# Substitutions in a minibinder against a BsuBI/PstI endonuclease domain

## The starting design

The target was a bacterial BsuBI/PstI restriction endonuclease domain-containing protein, and the binder was an 87-residue miniprotein. All structures were computed, and every outcome reflects a prediction rather than a measured affinity.

Target sequence: MARIPVRIKDGETITLSAGEHSELIRASLEEFSPRFVPNGELIYVGDTGSKWGYFDRALLKSLRVGVGQHGKMPDVVIYFREKNWLILAEAVTSSGPVDGRRHTELSELFSNSTAGLVYVTAFPSRGEVMRKYLSMIAWETEVWSADAPTHLIHFNGSRFLGPYSK

Starting design: GSIKRIEVIIVEPEPIIFILELDSKENKLRLYYKDSNGKEHNKVESSDKDEFIRRNEELIDKEDLEIMIERAKALSLEDGIDVNESQ

A model of the two together, with the target as the first chain:
């Protein structure tokens, strides 16, 4: 099966390993990002068939995030420059969502970030897979589903799509 | 608190934010929304899930309502507010 092309901005395409996980990553970049992170700058995309699918190390370093060997990157990292936010997204096809443990891991990995952190769990559909994981999804995170690309579900409180003060 | 709040934004054709609240002490579901100008519109409340969905399905997808209700109930159970009968 040929690698799948993913449009990351006008005139630029990357390729990822074939599979449902990469298809969900493509949907997140092509459908979620333009709608909810307009003019977002891609930093990182994971790829099961290689070390990574895309990685702008210079941009991540400029936000004071060091990538060491101690933490696993989320599937997608997008910088929302207008808001100074890092969007950290997990694409759930067979592995779990941003649950409480994963939220803590990501918060620690990005702890030095000068940008606020926003956590997103992406699902292929609002069907049985999403419903199975609903109780595990961490408080103060966002949920998106590729079968309803215009909808975003906010799992907390006082502010939509923004980092929370702690 | 005893009130769990779940929000959904739908950005096309224009942004609308739907807010679901579950008040575990009063066993009530509430839905209201903010239009693209930020104006809040009527709160619909019910103690019956199926009635709540039926009354609101013209405004927002049934799937979104079910997800919001399921998540709000799960959060209430984590806090132990509704544990006395469901254990």
């Amino acid at each position: 099966m040929a690698r799948i092309p993913v449009r990351i901005k006008d005139g630029e395409t990357i390729t990822l390993s074939a599979g449902e996980h990469s298809e969900l990553i493509r949907a997140s970049l092509e459908e979620f990002s333009p709608r909810f992170v307009p003019n977002g700058e891609l930093i990182y995309v994971g790829d099961t068939g290689s070390k990574w699918g895309y990685f702008d190390r210079a941009l991540l370093k400029s936000l004071r995030v060091g990538v060491g060997q101690h933490g696993k990157m989320p599937d997608v990292v997008i910088y929302f420059r207008e808001k100074n936010w890092l969007i950290l997204a997990e694409a759930v096809t067979s592995s779990g969502p941003v649950d409480g443990r994963r939220h803590t891991e990501l918060s620690e990995l990005f702890s030095n970030s000068t940008a606020g952190l926003v956590y997103v769990t992406a699902f292929p559909s609002r069907g049985e897979v999403m419903r199975k994981y609903l109780s595990m999804i961490a408080w103060e995170t966002e949920v998106w589903s590729a079968d309803a690309p215009t909808h975003l579900i906010h799992f907390n409180g006082s502010r939509f799509l923004g980092p929370y003060s702690k | 608190g005893s009130i769990k709040r779940i929000e959904v934004i739908i950005v096309e054709p224009e942004p609308i934010i739907f807010i679901l609240e579950l008040d575990s002490k009063e066993n009530k579901l509430r839905l209201y929304y903010k239009d693209s100008n930020g104006k809040e519109h009527n709160k619909v409340e019910s103690s019956d899930k199926d009635e709540f969905i039926r009354r609101n399905e013209e405004l927002i997808d049934k799937e979104d309502l079910e997800i919001m209700i399921e998540r709000a109930k799960a959060l209430s159970l984590e806090d132990g507010i509704d544990v006395n009968e469901s254990q």

The binder's first strand paired with a target strand through backbone hydrogen bonds, E7 to target H154 and I9 to target L152. In the following loop, V11 lay against target R35, F36 and T150, while E12 formed a salt bridge with R35.

Along the binder's second helix, I67 nestled among target R126, M130, R131, L134 and I153, and R71 hydrogen-bonded to the backbone of target L134, S135 and I137. D64 and the preceding loop residue D61 formed salt bridges with target R126, as did E66 and E70 with target R131.

Each mutant was built on and compared with the best design so far, called the parent.

## The first strand and second helix

The mutant combining R5E, V8Y, E66Q and E70R was predicted to bind much more weakly. On the strand, E5 remained peripheral, and Y8 hydrogen-bonded to target H151 while D64 lost its own bond there. Both helix salt bridges to target R131 disappeared, a likely cost, although the combination did not isolate it.

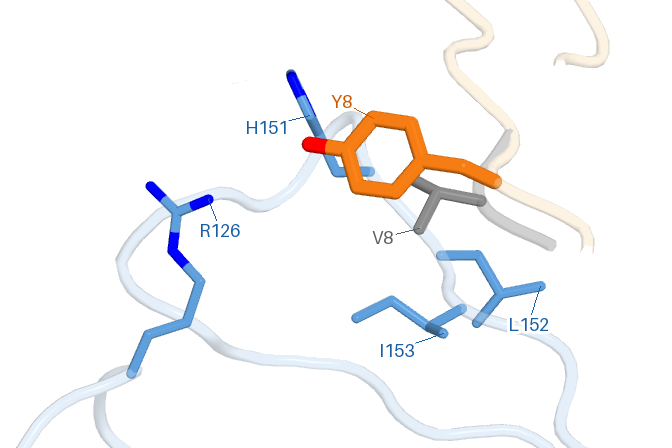
V8Y beside target R126, H151, L152 and I153, with the old side chain gray, the new one orange and target residues blue. These views use one predicted model apiece and draw its polar contacts as dashes; the discussion ignores those that don't recur across predictions.

E7Q, D61E, E63K and R71W together sharply decreased predicted affinity. Q7 kept the strand pairing and E61 kept its salt bridge, but K63 brought a positive charge close to target R126. W71 reached hydrophobic target residues including M130, V143 and I153 at the expense of the arginine's backbone hydrogen bonds, and I67 lost contact with I153.

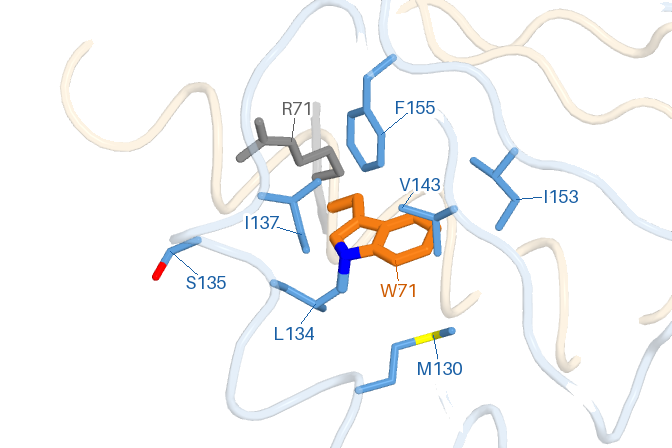
R71W among target M130, L134, V143, I153 and F155.

## The acidic rim

With I6V, E12A, E63Y and E66A, the design came out behind in the prediction. V6 gained strand contacts with target W139 and F155, but Y63 no longer rested on target R126. The alanines removed salt bridges to target R35 and R131, and the one from D61 to R126 also lapsed, probably outweighing the new packing.

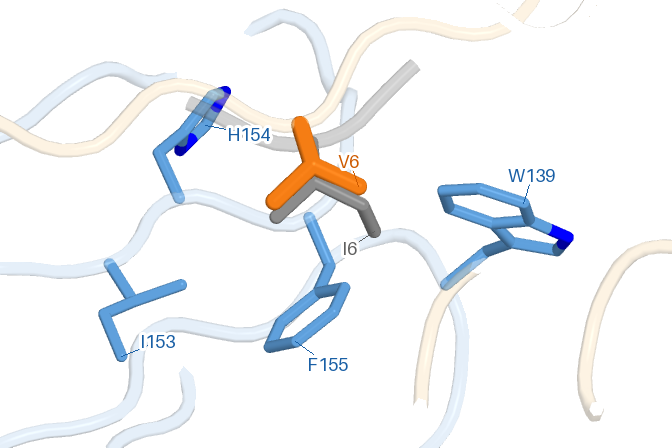
I6V near target W139 and F155.

The pair D61S and E66Q was strongly disfavored by the calculation. Both replaced a carboxylate with a neutral group, removing salt bridges to target R126 and R131, respectively. E63 and I67 also lost packing against those arginines, suggesting that the charge pairs helped seat the helix.

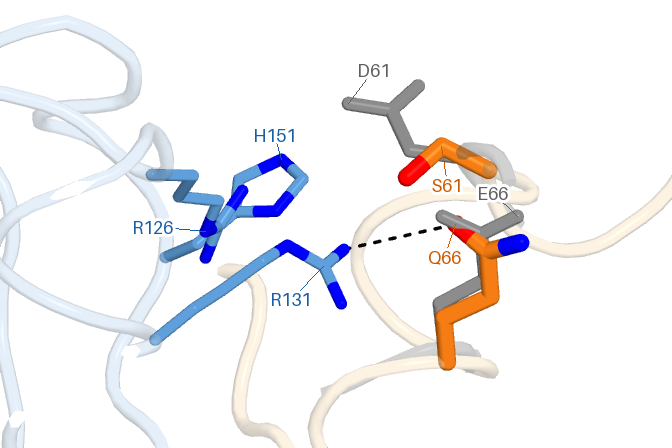
D61S and E66Q with target R126, R131 and H151.

E12Y with D64S was expected to hurt considerably. Y12 made no lasting contact in place of the salt bridge to target R35, and neighboring V11 lost its packing there. The shorter, neutral S64 hydrogen-bonded to target R126 but gave up both the charge pair and the bond to target H151.

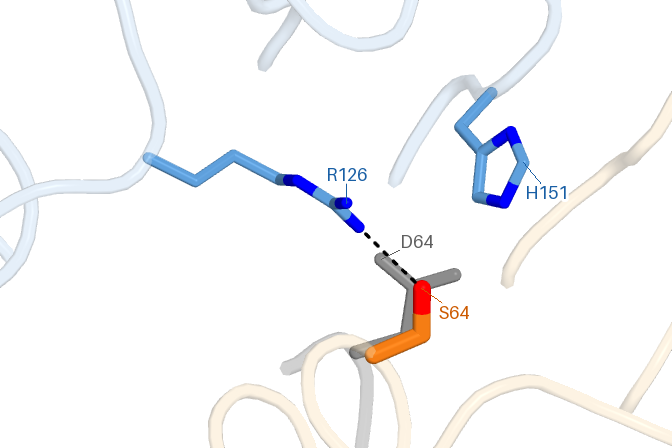
D64S beside target R126 and H151.

## The hydrophobic center and strand pairing

The mutant carrying V8A, I10A, D61R and I67Y fell far behind in the prediction. No reliable binding arrangement emerged, so its contacts could not be read. The alanines shortened strand side chains that had touched target I153 and H151, R61 reversed a charge that had paired with target R126, and Y67 added bulk at the center. Any of these could have contributed.

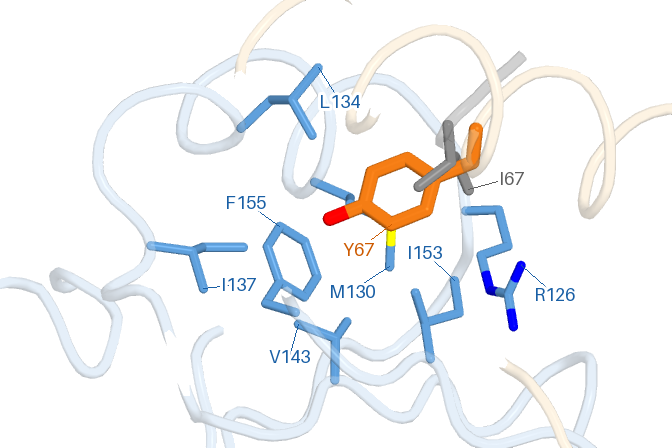
I67Y with target R126, M130, L134 and I153.

Predicted affinity decreased with R5N, I6T, E7Q and R71L. The strand contacts changed little, with N5 still peripheral, T6 disengaged and Q7 still paired with target H154. L71 lay against target L134, W139 and F155, but its hydrocarbon side chain could not replace the arginine's hydrogen bonds, a plausible reason for the decline.

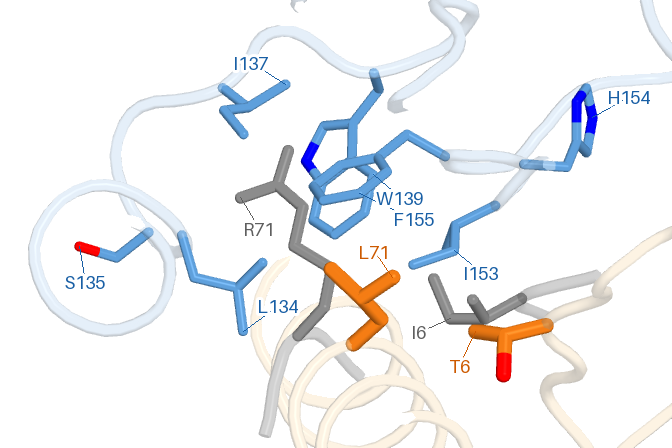
R71L and I6T near target L134, I137, W139 and F155.

The combination of I6V, E7S, V8L and Y33R was predicted to bind more tightly. V6 met target F155, and S7 preserved the backbone bond to target H154. L8 only grazed the target strand, and R33, on the binder's third strand, made no lasting contact. I9 and P15 newly reached target P163, suggesting a better-seated strand, although no single substitution could be credited. All four were carried forward in the new parent.

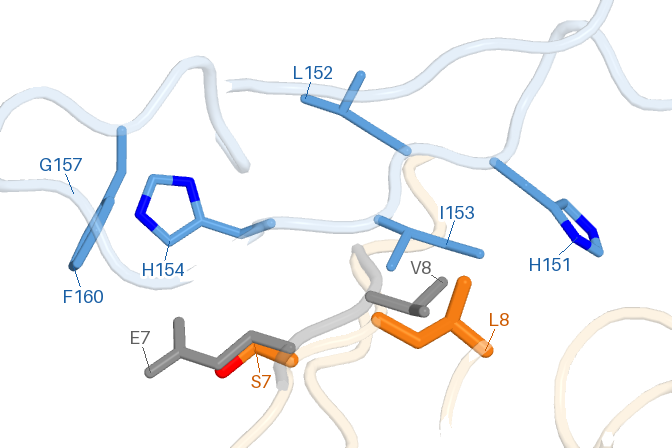
E7S and V8L along target H151, L152, I153 and H154.

## Along the second helix

E12M, D64N, I67V and E78R were heavily disfavored as a set in the calculation. M12 and N64 gave up salt bridges to target R35 and R126, and the smaller V67 no longer reached target R126 or R131. R78, farther along the helix, only brushed target S135. The binder shifted, and V6 and I9 lost some packing.

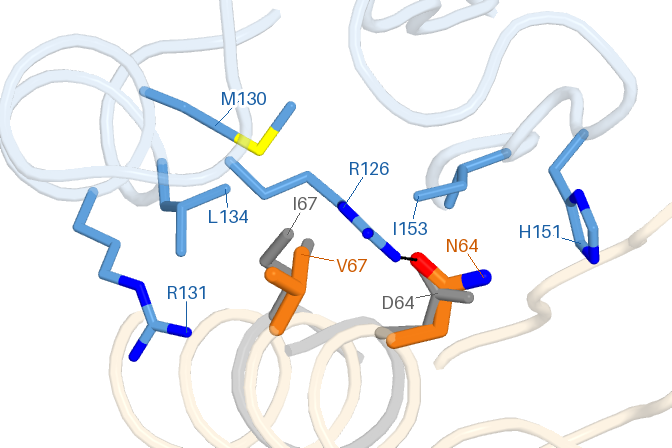
I67V and D64N with target R126, M130, L134, H151 and I153.

F52M with L75Q came out ahead in the prediction. Position 52, in the first helix, had no persistent target contact before or after, and Q75 lost the leucine's contact with target W139. V6 and R71 now touched that tryptophan instead, though the contacts did not clearly explain the gain. This mutant became the parent.

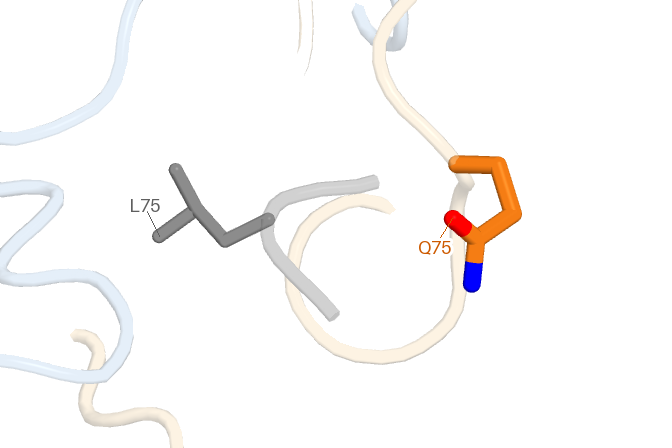
L75Q, with the old binder laid onto the new pose and no target residue close enough to be drawn.

Introducing E12T and I67D greatly lowered predicted affinity. T12 lost the salt bridge to target R35, and V11 again lost packing. D67 gained a salt bridge to target R131 but lost contact with target R126 and I153. Placing a carboxylate against target M130 and L134 was probably costly, since nonpolar neighbors cannot replace the water around a charge.

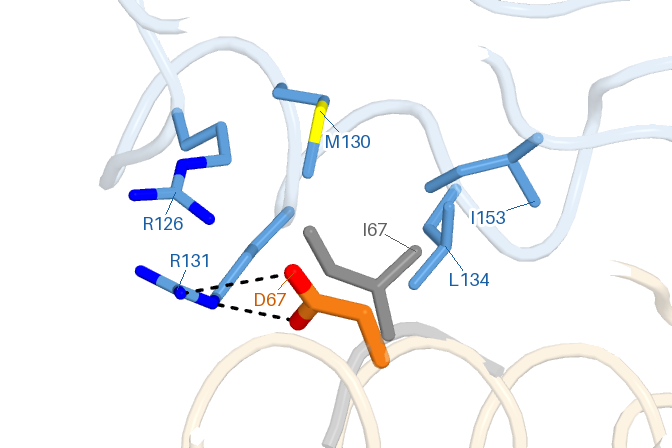
I67D among target R126, M130, R131, L134 and I153.

The mutant with R5V, V6T, R71Q and V83H was predicted to bind far more weakly. The model could not place it with confidence, leaving the cause uncertain. In the parent, R5 had extended the backbone pairing to target N156 and G157, V6 and R71 had both touched target W139 and F155, and V83 had made no stable contact. A polar T6 and a shorter Q71 may have suited that aromatic patch poorly.

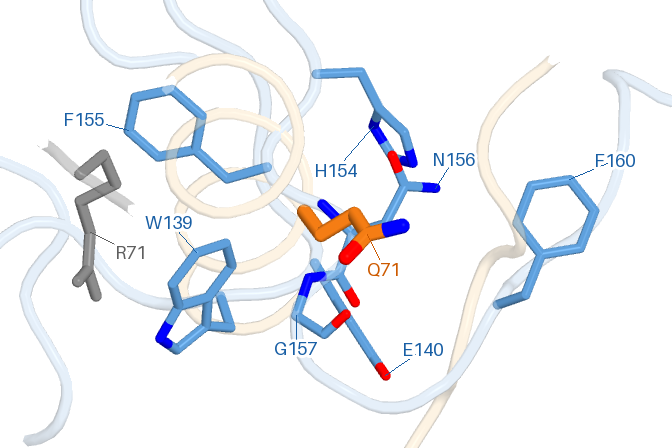
R71Q near target W139 and F155, with the mutant laid onto the parent's pose.

## The periphery and the R126 site

Predicted affinity increased with I16R and E78K. Neither position, on the second strand and second helix respectively, held a steady target contact before or after. M68 gained contact with target I153 and R71 lost its packing on target S135, but these small changes left the improvement unexplained. Both substitutions were retained in the next parent.

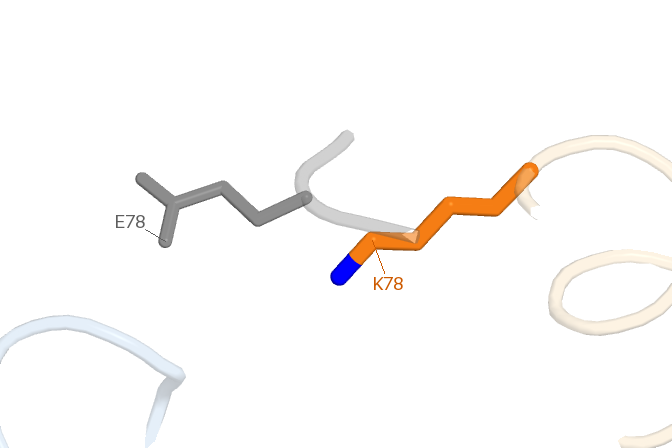
E78K, with the old binder laid onto the new pose and no target residue near enough to show.

The double substitution D61W and D64W was expected to hurt binding. Both rings lay against target R126, and W64 also reached target A148, H151 and I153. The broader packing, and a new salt bridge from E63 to R126, apparently did not make up for the aspartates' salt bridges and the hydrogen bond to H151.

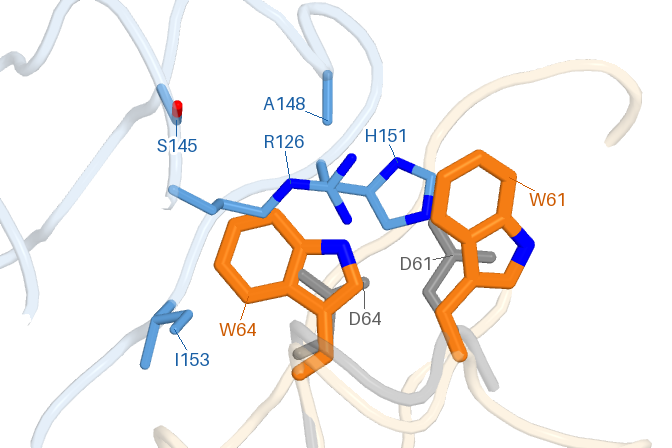
D64W and D61W around target R126, A148, H151 and I153.

The calculation disfavored E12F, E63Q, D64N and E70Q in combination. Q63 and N64 hydrogen-bonded to target R126, N64 kept the bond to target H151, and Q70 still touched target L134. F12 retained contact with target T150 but left R35. Salt bridges were lost at positions 12 and 64, suggesting that neutral contacts were an incomplete replacement.

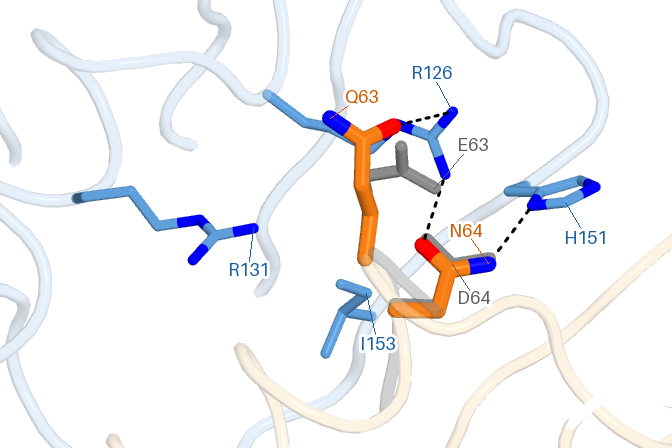
D64N and E63Q with target R126, R131 and H151.

## What the predictions favor

The best design carried I6V, E7S, V8L, I16R, Y33R, F52M, L75Q and E78K. It was predicted to bind much more tightly than the starting design, with a confidently modelled interface.

Final design: GSIKRVSLIIVEPEPRIFILELDSKENKLRLYRKDSNGKEHNKVESSDKDEMIRRNEELIDKEDLEIMIERAKAQSLKDGIDVNESQ

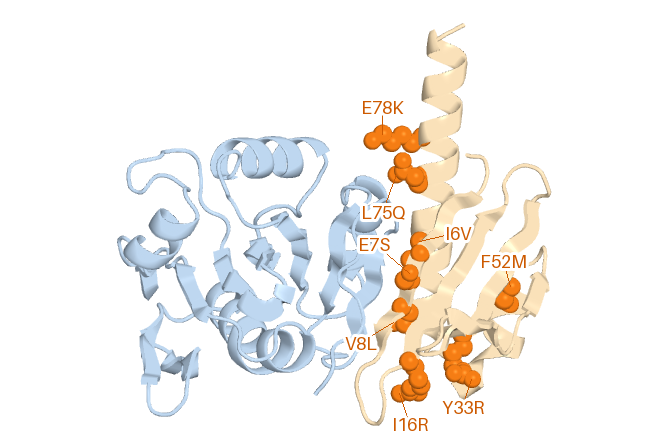
The final complex, with the target pale blue, the binder pale orange and side chains that differ from the start shown as orange spheres.

Because substitutions were always made in groups, preferences at individual positions remain inferences. The predictions favored a binder strand paired through the backbone of R5, S7 and I9 with target N156, H154 and L152. Aliphatic side chains suited this stretch, with V6 against target W139 and F155, I9 against L152 and F160, and V11 against F36 and T150.

On the helix, they favored isoleucine at 67 against target M130, L134 and I153, and arginine at 71, which both packed and hydrogen-bonded to the target backbone. Every mutant that replaced either residue came out behind in the prediction.

Around this center, the calculation favored acids facing the target's arginines: E12 for R35, D61 and D64 for R126, and E66 for R131. The changes to avoid were neutralizing these acids, placing positive charge beside R126, and trading salt bridges or hydrogen bonds for aromatic bulk. The predicted gains came from mutants that kept these anchors while altering the first strand and the periphery.